The target is adenylate kinase from Bifidobacterium longum.

Target sequence: MRLLIMGPQGVGKGTQAALLAEHFNIPTISTGDIFRYNIKNKTELGLEAMSYTDKGELVPDSLTNKIVKDRLAKEDCKNGWILDGYPRNAAQVTALDEMLADLDTPLDHVVALEAARDVLLERMKKRAAEQGRADDTPEAIAKRLETYEKETAPLLDIYEARGLLVVVNGVGDIDEISGRIISHLE

Starting binder: MTFEERYKEIIEKLKEALRKNGLDVFIPEMEREIEKYIREGPSAEDLGELLVEIAYVHVDFQFGGFFEDQ

Computed backbone of the complex, before any changes:
Amino acid sequence: MRLLIMGPQGVGKGTQAALLAEHFNIPTISTGDIFRYNIKNKTELGLEAMSYTDKGELVPDSLTNKIVKDRLAKEDCKNGWILDGYPRNAAQVTALDEMLADLDTPLDHVVALEAARDVLLERMKKRAAEQGRADDTPEAIAKRLETYEKETAPLLDIYEARGLLVVVNGVGDIDEISGRIISHLE
Amino acid sequence: MTFEERYKEIIEKLKEALRKNGLDVFIPEMEREIEKYIREGPSAEDLGELLVEIAYVHVDFQFGGFFEDQ
């Protein structure tokens, strides 16, 4: 089983990814974690990433694509994976298509967790208050949700046109949400 | 250039890059995470380790910092 998982901040995407990973006996992979591992272990890719971050520059897509492909080619990914945080634009959708073709590992589904905007705002506001972040205003939190809608939601249209998209209501008990996701994949 | 001047220069360049790419909403949180590490981190006095931690915060906000909810 090879999955993308998508959803806005506050929807509980990480919790659901962990449950799916356990159910299918496959690794969860986040783009941030791949970079942190390579940087910590001073791999060739990690040193290349730091050549940008040491200058305060964004890591370019070409390096991001290499790091993702390197991770998906690992032994623990041979039976599948759940990928979070990539792709994040249409060019990366194309890069993913090419790397999965090269690996002969087709994508099975794209799982999109959704929740009403007011539910997401309330959850993130509560989390910000619990963490003592008084300058995380409702306006800043709303802007983070807007950024997700602008950058990631259009990619869902691409995957829907391919018949890969599974949209699931992310509101409810953790086990209920997990059951909804699994029922669509099996 | 002093240790503090070097990492602050990197942080200001990162903020500029975030602004140019429409990611400026994350700048306050990014700064808080870096300041927290500088204040509390086990390697705050080692420039090499501080740059690694700045790189972690950098990649979190570039690639997935807003996807890390449980």

The structures and binding effects here are computed, not measured, and may be mistaken.

The first design, Q62T+Q70Y, is predicted to destabilize the complex. In the starting binder, Q62 lies against target L58 and V59 and hydrogen-bonds to the latter's backbone, while Q70 hydrogen-bonds to target T15. The variant cannot be placed reliably, though threonine may be too short to keep that backbone bond.

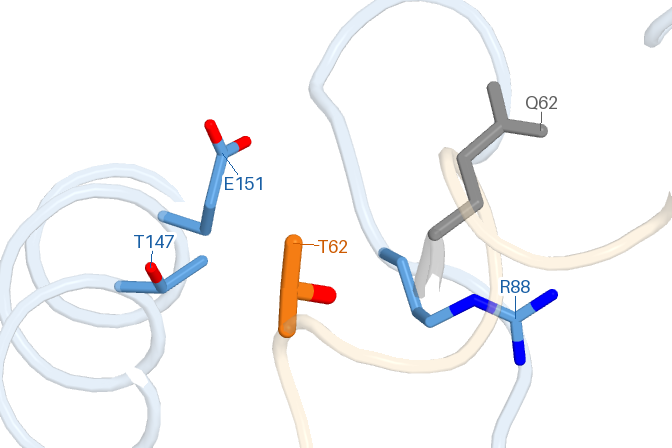
Q62T near target R88, T147 and E151, with the old binder overlaid on the new pose (old side chain gray, new orange, target residues blue). Here and below, any dashes link polar atoms that lie close in one sampled model; a bond that most other predictions lack is treated as absent in the text.

With A17I+Q70H, predicted affinity falls. Binder A17 originally touches target L58, and the glutamine that bonds to target T15 is again replaced. The new pose is too uncertain to show which change matters.

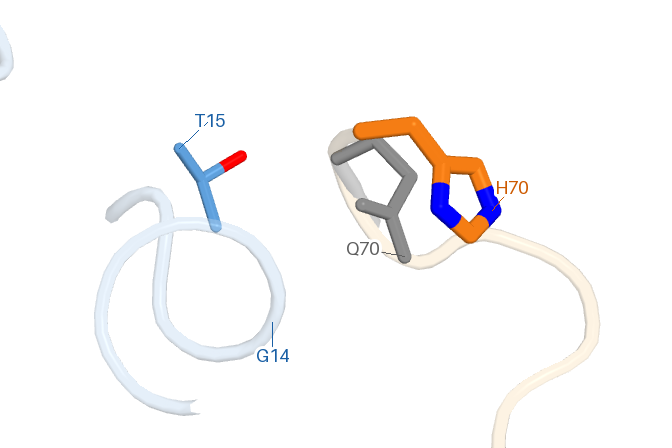
Q70H beside target G14 and T15.

E68D+D69M leaves predicted affinity about the same. Binder D69's hydrogen bonds to the backbone of target G10, V11 and G12 disappear, and the new D68 sits near the like-charged target D84. Gains elsewhere, including binder L51 against target D54, may compensate. The starting binder remains the working design.

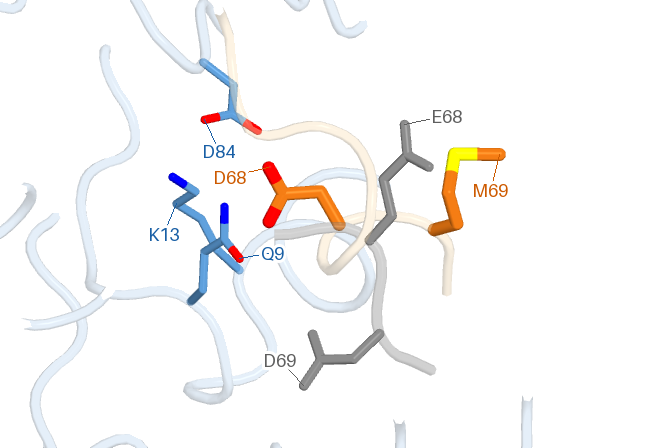
E68D+D69M with target Q9, K13 and D84, the old binder overlaid on the new pose.

A17L+L51E is predicted to stabilize the complex and becomes the working design. Binder position 17, in helix 1, still meets target L58, now with a larger hydrophobic side chain. E51, in helix 3, brings a negative charge close to target D54, which looks unfavorable. That makes leucine the likelier contributor, but neither replacement is tested alone.

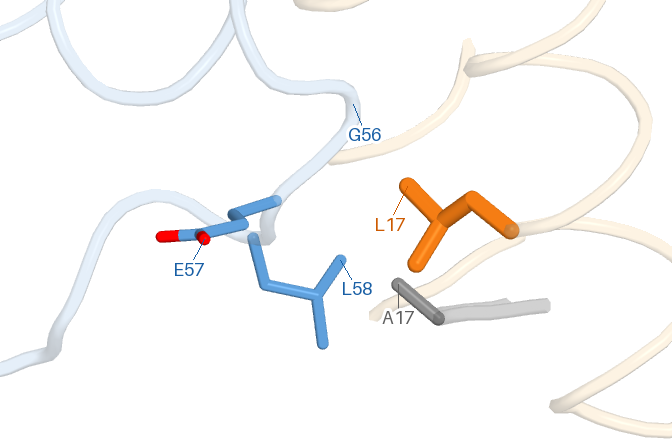
A17L next to target G56, E57 and L58.

Predicted affinity rises with K13Y+Y56L+V59I, and all three are kept. In binder helix 3, L56 retains target R36 and I39 and adds K40, while I59 retains target F35 and exchanges G32 for I39. Aliphatic side chains plausibly fit this helix surface well. Binder Y13 rests against target K55 as the lysine did, without pairing positive charges.

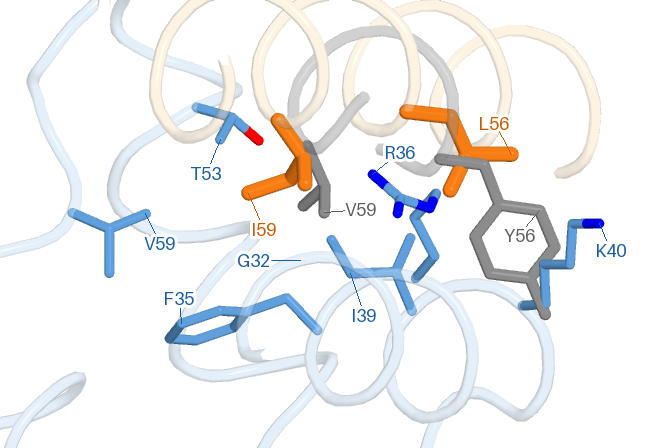
Y56L and V59I among target G32, F35, R36, I39 and K40.

D24E+V52E makes little difference to predicted affinity and is not kept. Binder position 52 trades a hydrophobic contact with target M50 for a salt bridge to K42, possibly an even exchange. Position 24 has no lasting contact with either side chain.

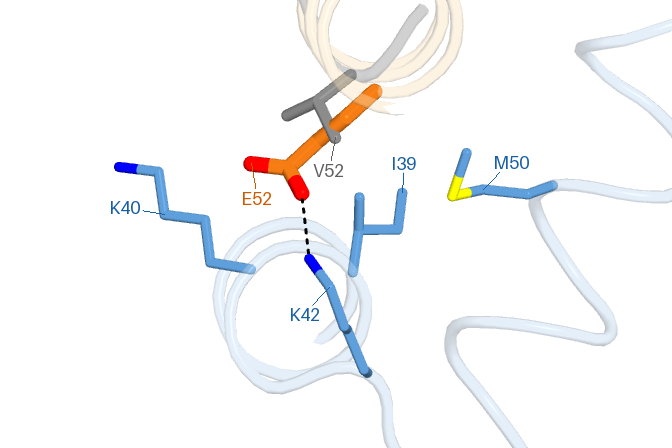
V52E with target I39, K40, K42 and M50.

N21R+E68S is predicted to destabilize the complex. Binder R21 reaches target L58, and loop position 68 stays peripheral. Elsewhere, binder I10, L23 and F66 lose their contacts with target D54, K143 and R144, respectively, which may outweigh new hydrogen bonds from binder Y13.

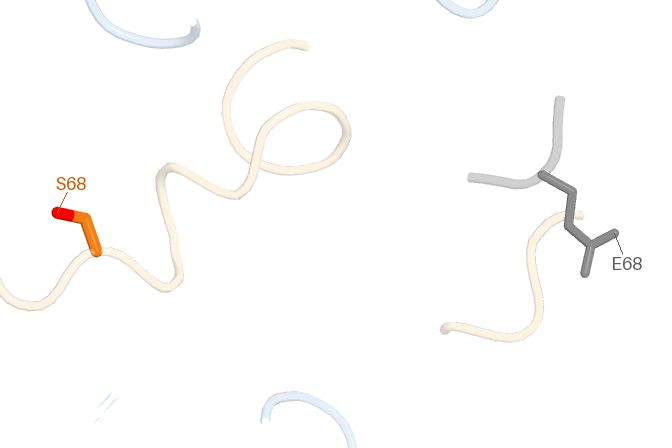
E68S, with the old binder overlaid on the new pose and no target residue close enough to draw.

Y13T+F66Q lowers predicted affinity. Binder T13 still meets target K55, but offers less surface than tyrosine. In the binder's tail, F66 lay against target R144, whereas Q66 meets target R36. Losing either aromatic ring could account for the decline.

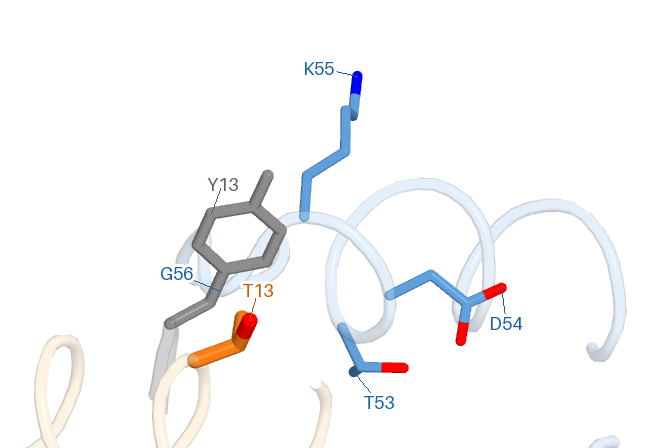
Y13T beside target T53, D54, K55 and G56.

For I54F+E68S, predicted affinity falls. Binder position 54 stays out of steady contact, and S68 gains a backbone hydrogen bond to target R127. Binder I10, L23 and F66 lose the same contacts as in the previous design containing E68S, hinting that the tail replacement affects the wider fit in this background.

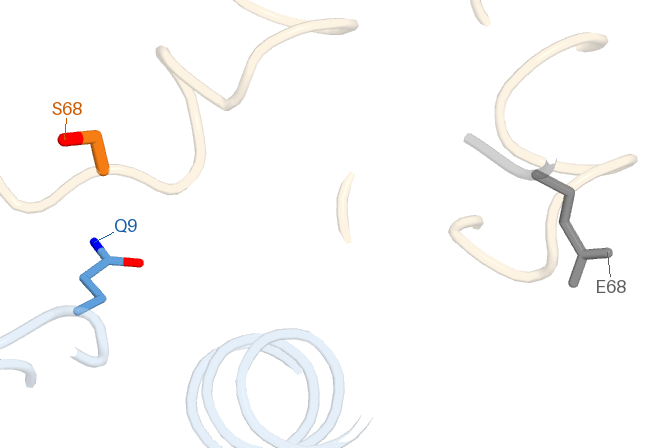
E68S near target Q9, the old binder overlaid on the new pose.

Y13L+V52I is predicted to leave stability roughly unchanged, so the working design stands. Binder L13 keeps the contact with target K55, and I52 the one with target M50. Both sites seem to tolerate another hydrophobic side chain.

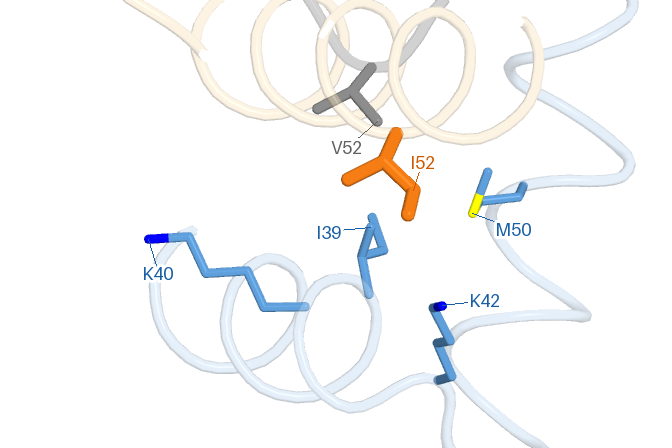
V52I among target I39, K40, K42 and M50.

I59Y+G65R is predicted to destabilize the complex severely. Binder I59 normally nestles against target F35 and I39, where tyrosine may be too bulky. Binder G65 grazes target R88, so arginine could add crowding and repulsion. With no reliable pose for the variant, both explanations are tentative.

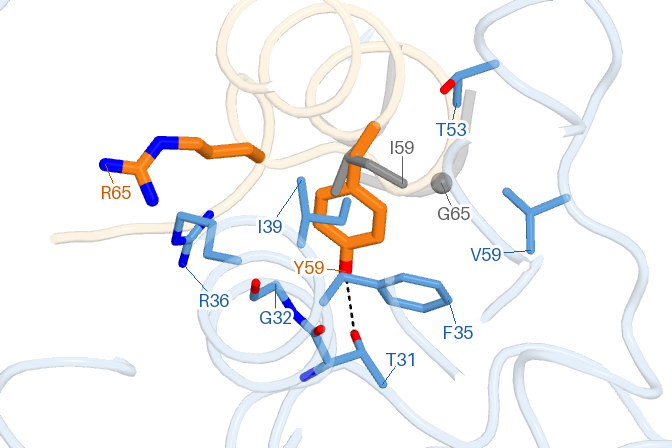
I59Y+G65R with target residues including G32, F35, R36 and I39.

Predicted affinity drops with G22W+L23E+E29H+Q70W. Locally, much looks attractive: binder E23 forms a salt bridge with target K143, H29 hydrogen-bonds to target D136, and W70 lies against target R127 and I174. However, binder G22's backbone bond to target K143 goes, the pose shifts, and helix 1 loses packing against target D54 and K55. New contacts need not add up to a better interface.

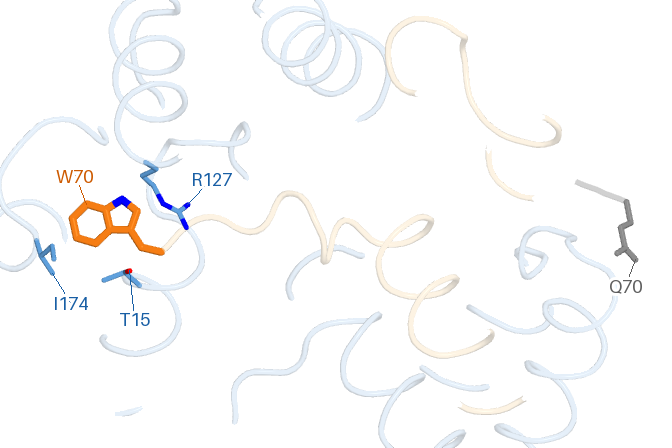
Q70W with target T15, R127 and I174, the old binder overlaid on the new pose.

I10L+L23K+E53A+E68S is predicted to stabilize the complex and becomes the working design. The binder shifts, and its position 23 leaves target K143 for a salt bridge with D135, although the target's positive R133 and R144 are close. Binder L10, A53 and S68 make no persistent contacts. The benefit may come from the overall repositioning, which also brings binder F26 against target D135. E68S is carried forward without evidence that it helps by itself.

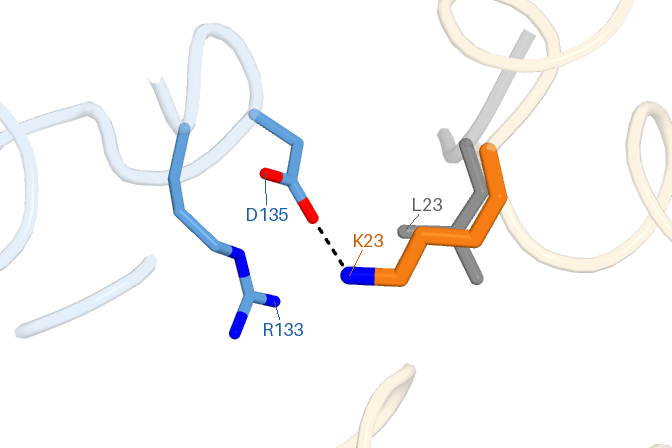
L23K near target R133 and D135, the old binder overlaid on the new pose.

With G22R+V52W+A55N+F63Y, predicted affinity falls sharply. In the working design, binder A55 fits against target I39 and M50, and F63 against target T31, F35 and V59. Larger, more polar side chains probably suit these mostly hydrophobic sites poorly, but the variant's placement is too uncertain to single out a cause.

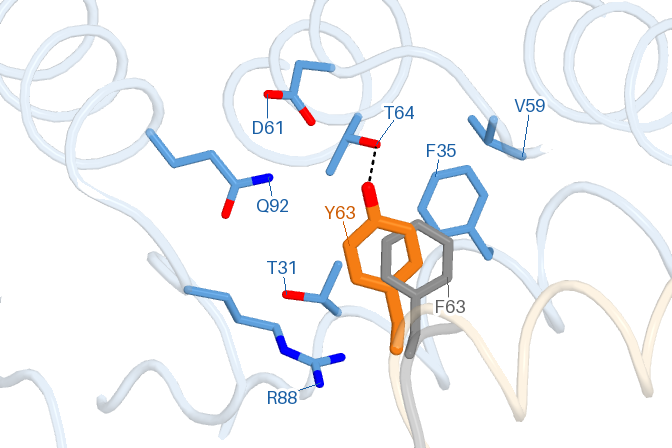
F63Y among target residues including T31, F35, V59, T64 and R88.

V52E+I54F raises predicted affinity, and both replacements are kept. Binder E52 lies along target K40 and forms a salt bridge with K42, while binder F54 has no steady partner. The pose shifts again, returning binder L10 and Y13 to target D54 and K55 and breaking binder K23's salt bridge. Neither replacement improved the earlier design it appeared in, so their value seems to depend on each other or on the surrounding sequence.

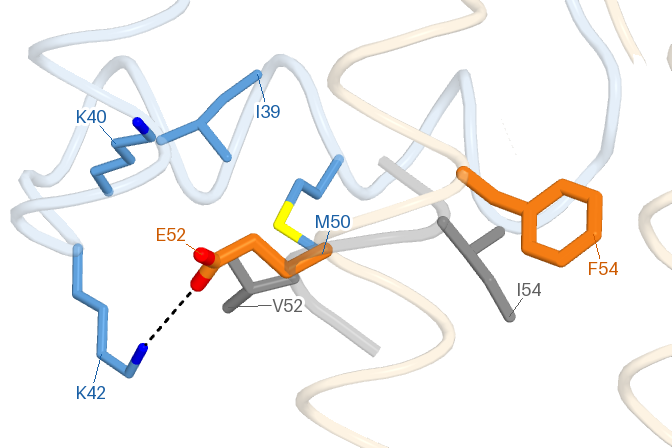
V52E+I54F with target I39, K40, K42 and M50.

Y13K+E51R+I59P is predicted to destabilize the complex greatly. It removes binder Y13 from target K55 and G56, and binder I59 from target F35, and yields no dependable pose. Arginine at 51 could in principle complement target D54, but proline lacks a backbone NH and probably disrupts binder helix 3.

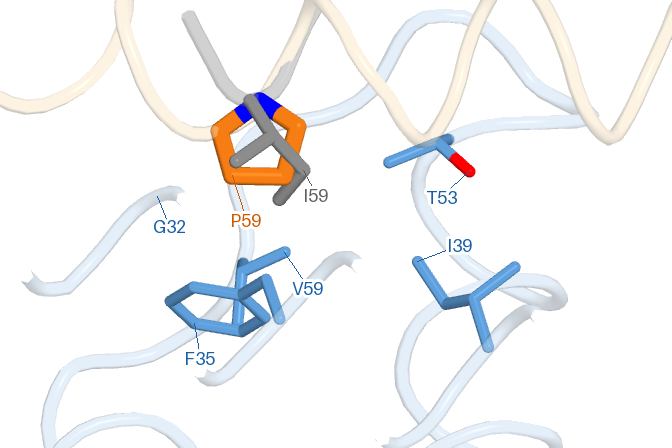
I59P near target G32, F35, I39, T53 and V59.

Predicted affinity rises slightly with N21R+G41A, which becomes the working design. Binder R21 only brushes target L58, and A41 sits in a loop without a steady target partner. Binder I59 picks up target G32, but the contacts do not clearly explain this small gain.

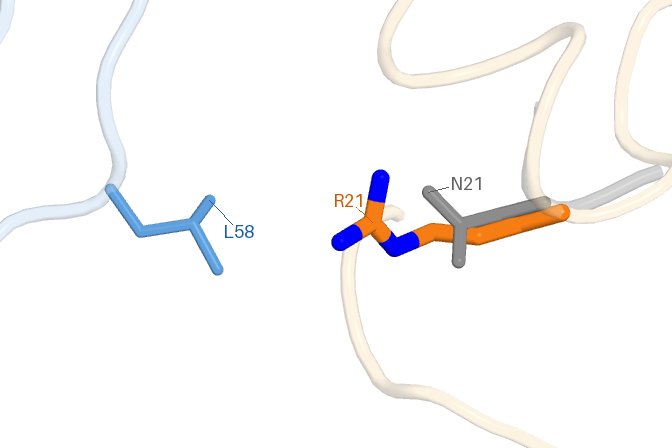
N21R beside target L58.

Y13K+L17A+E52I+I59P brings a steep fall in predicted affinity. It shrinks the binder side chain facing target L58, removes the charge paired with target K42, and again puts proline in helix 3. No trustworthy pose emerges. Proline is a likely culprit, though both designs containing it also carry Y13K.

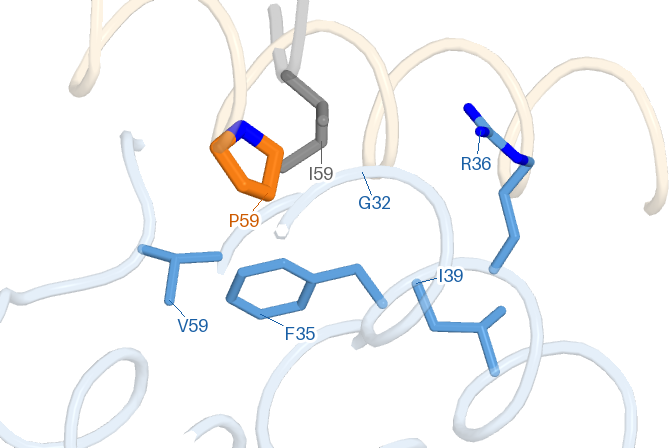
I59P with target G32, F35, R36, I39 and V59.

The best design overall is the one that adds N21R+G41A, with predicted affinity far above that of the starting binder. In full, it carries I10L+K13Y+A17L+N21R+L23K+G41A+L51E+V52E+E53A+I54F+Y56L+V59I+E68S.

Final sequence: MTFEERYKELIEYLKELLRKRGKDVFIPEMEREIEKYIREAPSAEDLGELEEAFALVHIDFQFGGFFSDQ

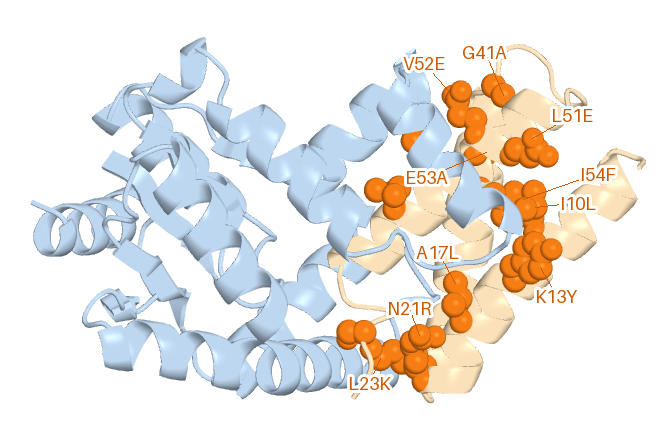
The whole final complex, with the target pale blue, the binder pale orange and side chains that differ from the start as orange spheres.

For this target, the predictions favor a binder whose helix 3 presents a closely fitting hydrophobic face: small A55 against target I39 and M50, aliphatic L56 and I59 along the target helix bearing F35 and I39, and aromatic F63 against target F35 and T64. Polar contacts border that face. Binder E52 and D60 pair with target K42 and R36, and binder H58 and Q62 hydrogen-bond to the backbone of target E57 and V59.

On helix 1, the favored designs place sizeable hydrophobic or aromatic side chains at 10, 13 and 17, along the target stretch from D54 to L58. On helix 2, binder V25 and F26 cover the area around target A140 and K143, while binder E29 and R32 form salt bridges with target R144 and D135.

The predictions argue against proline or tyrosine at binder position 59, larger polar groups at 55 and 63, arginine at 65, and shortening Q62. Each of these comes with other replacements, so the individual warnings are inferences.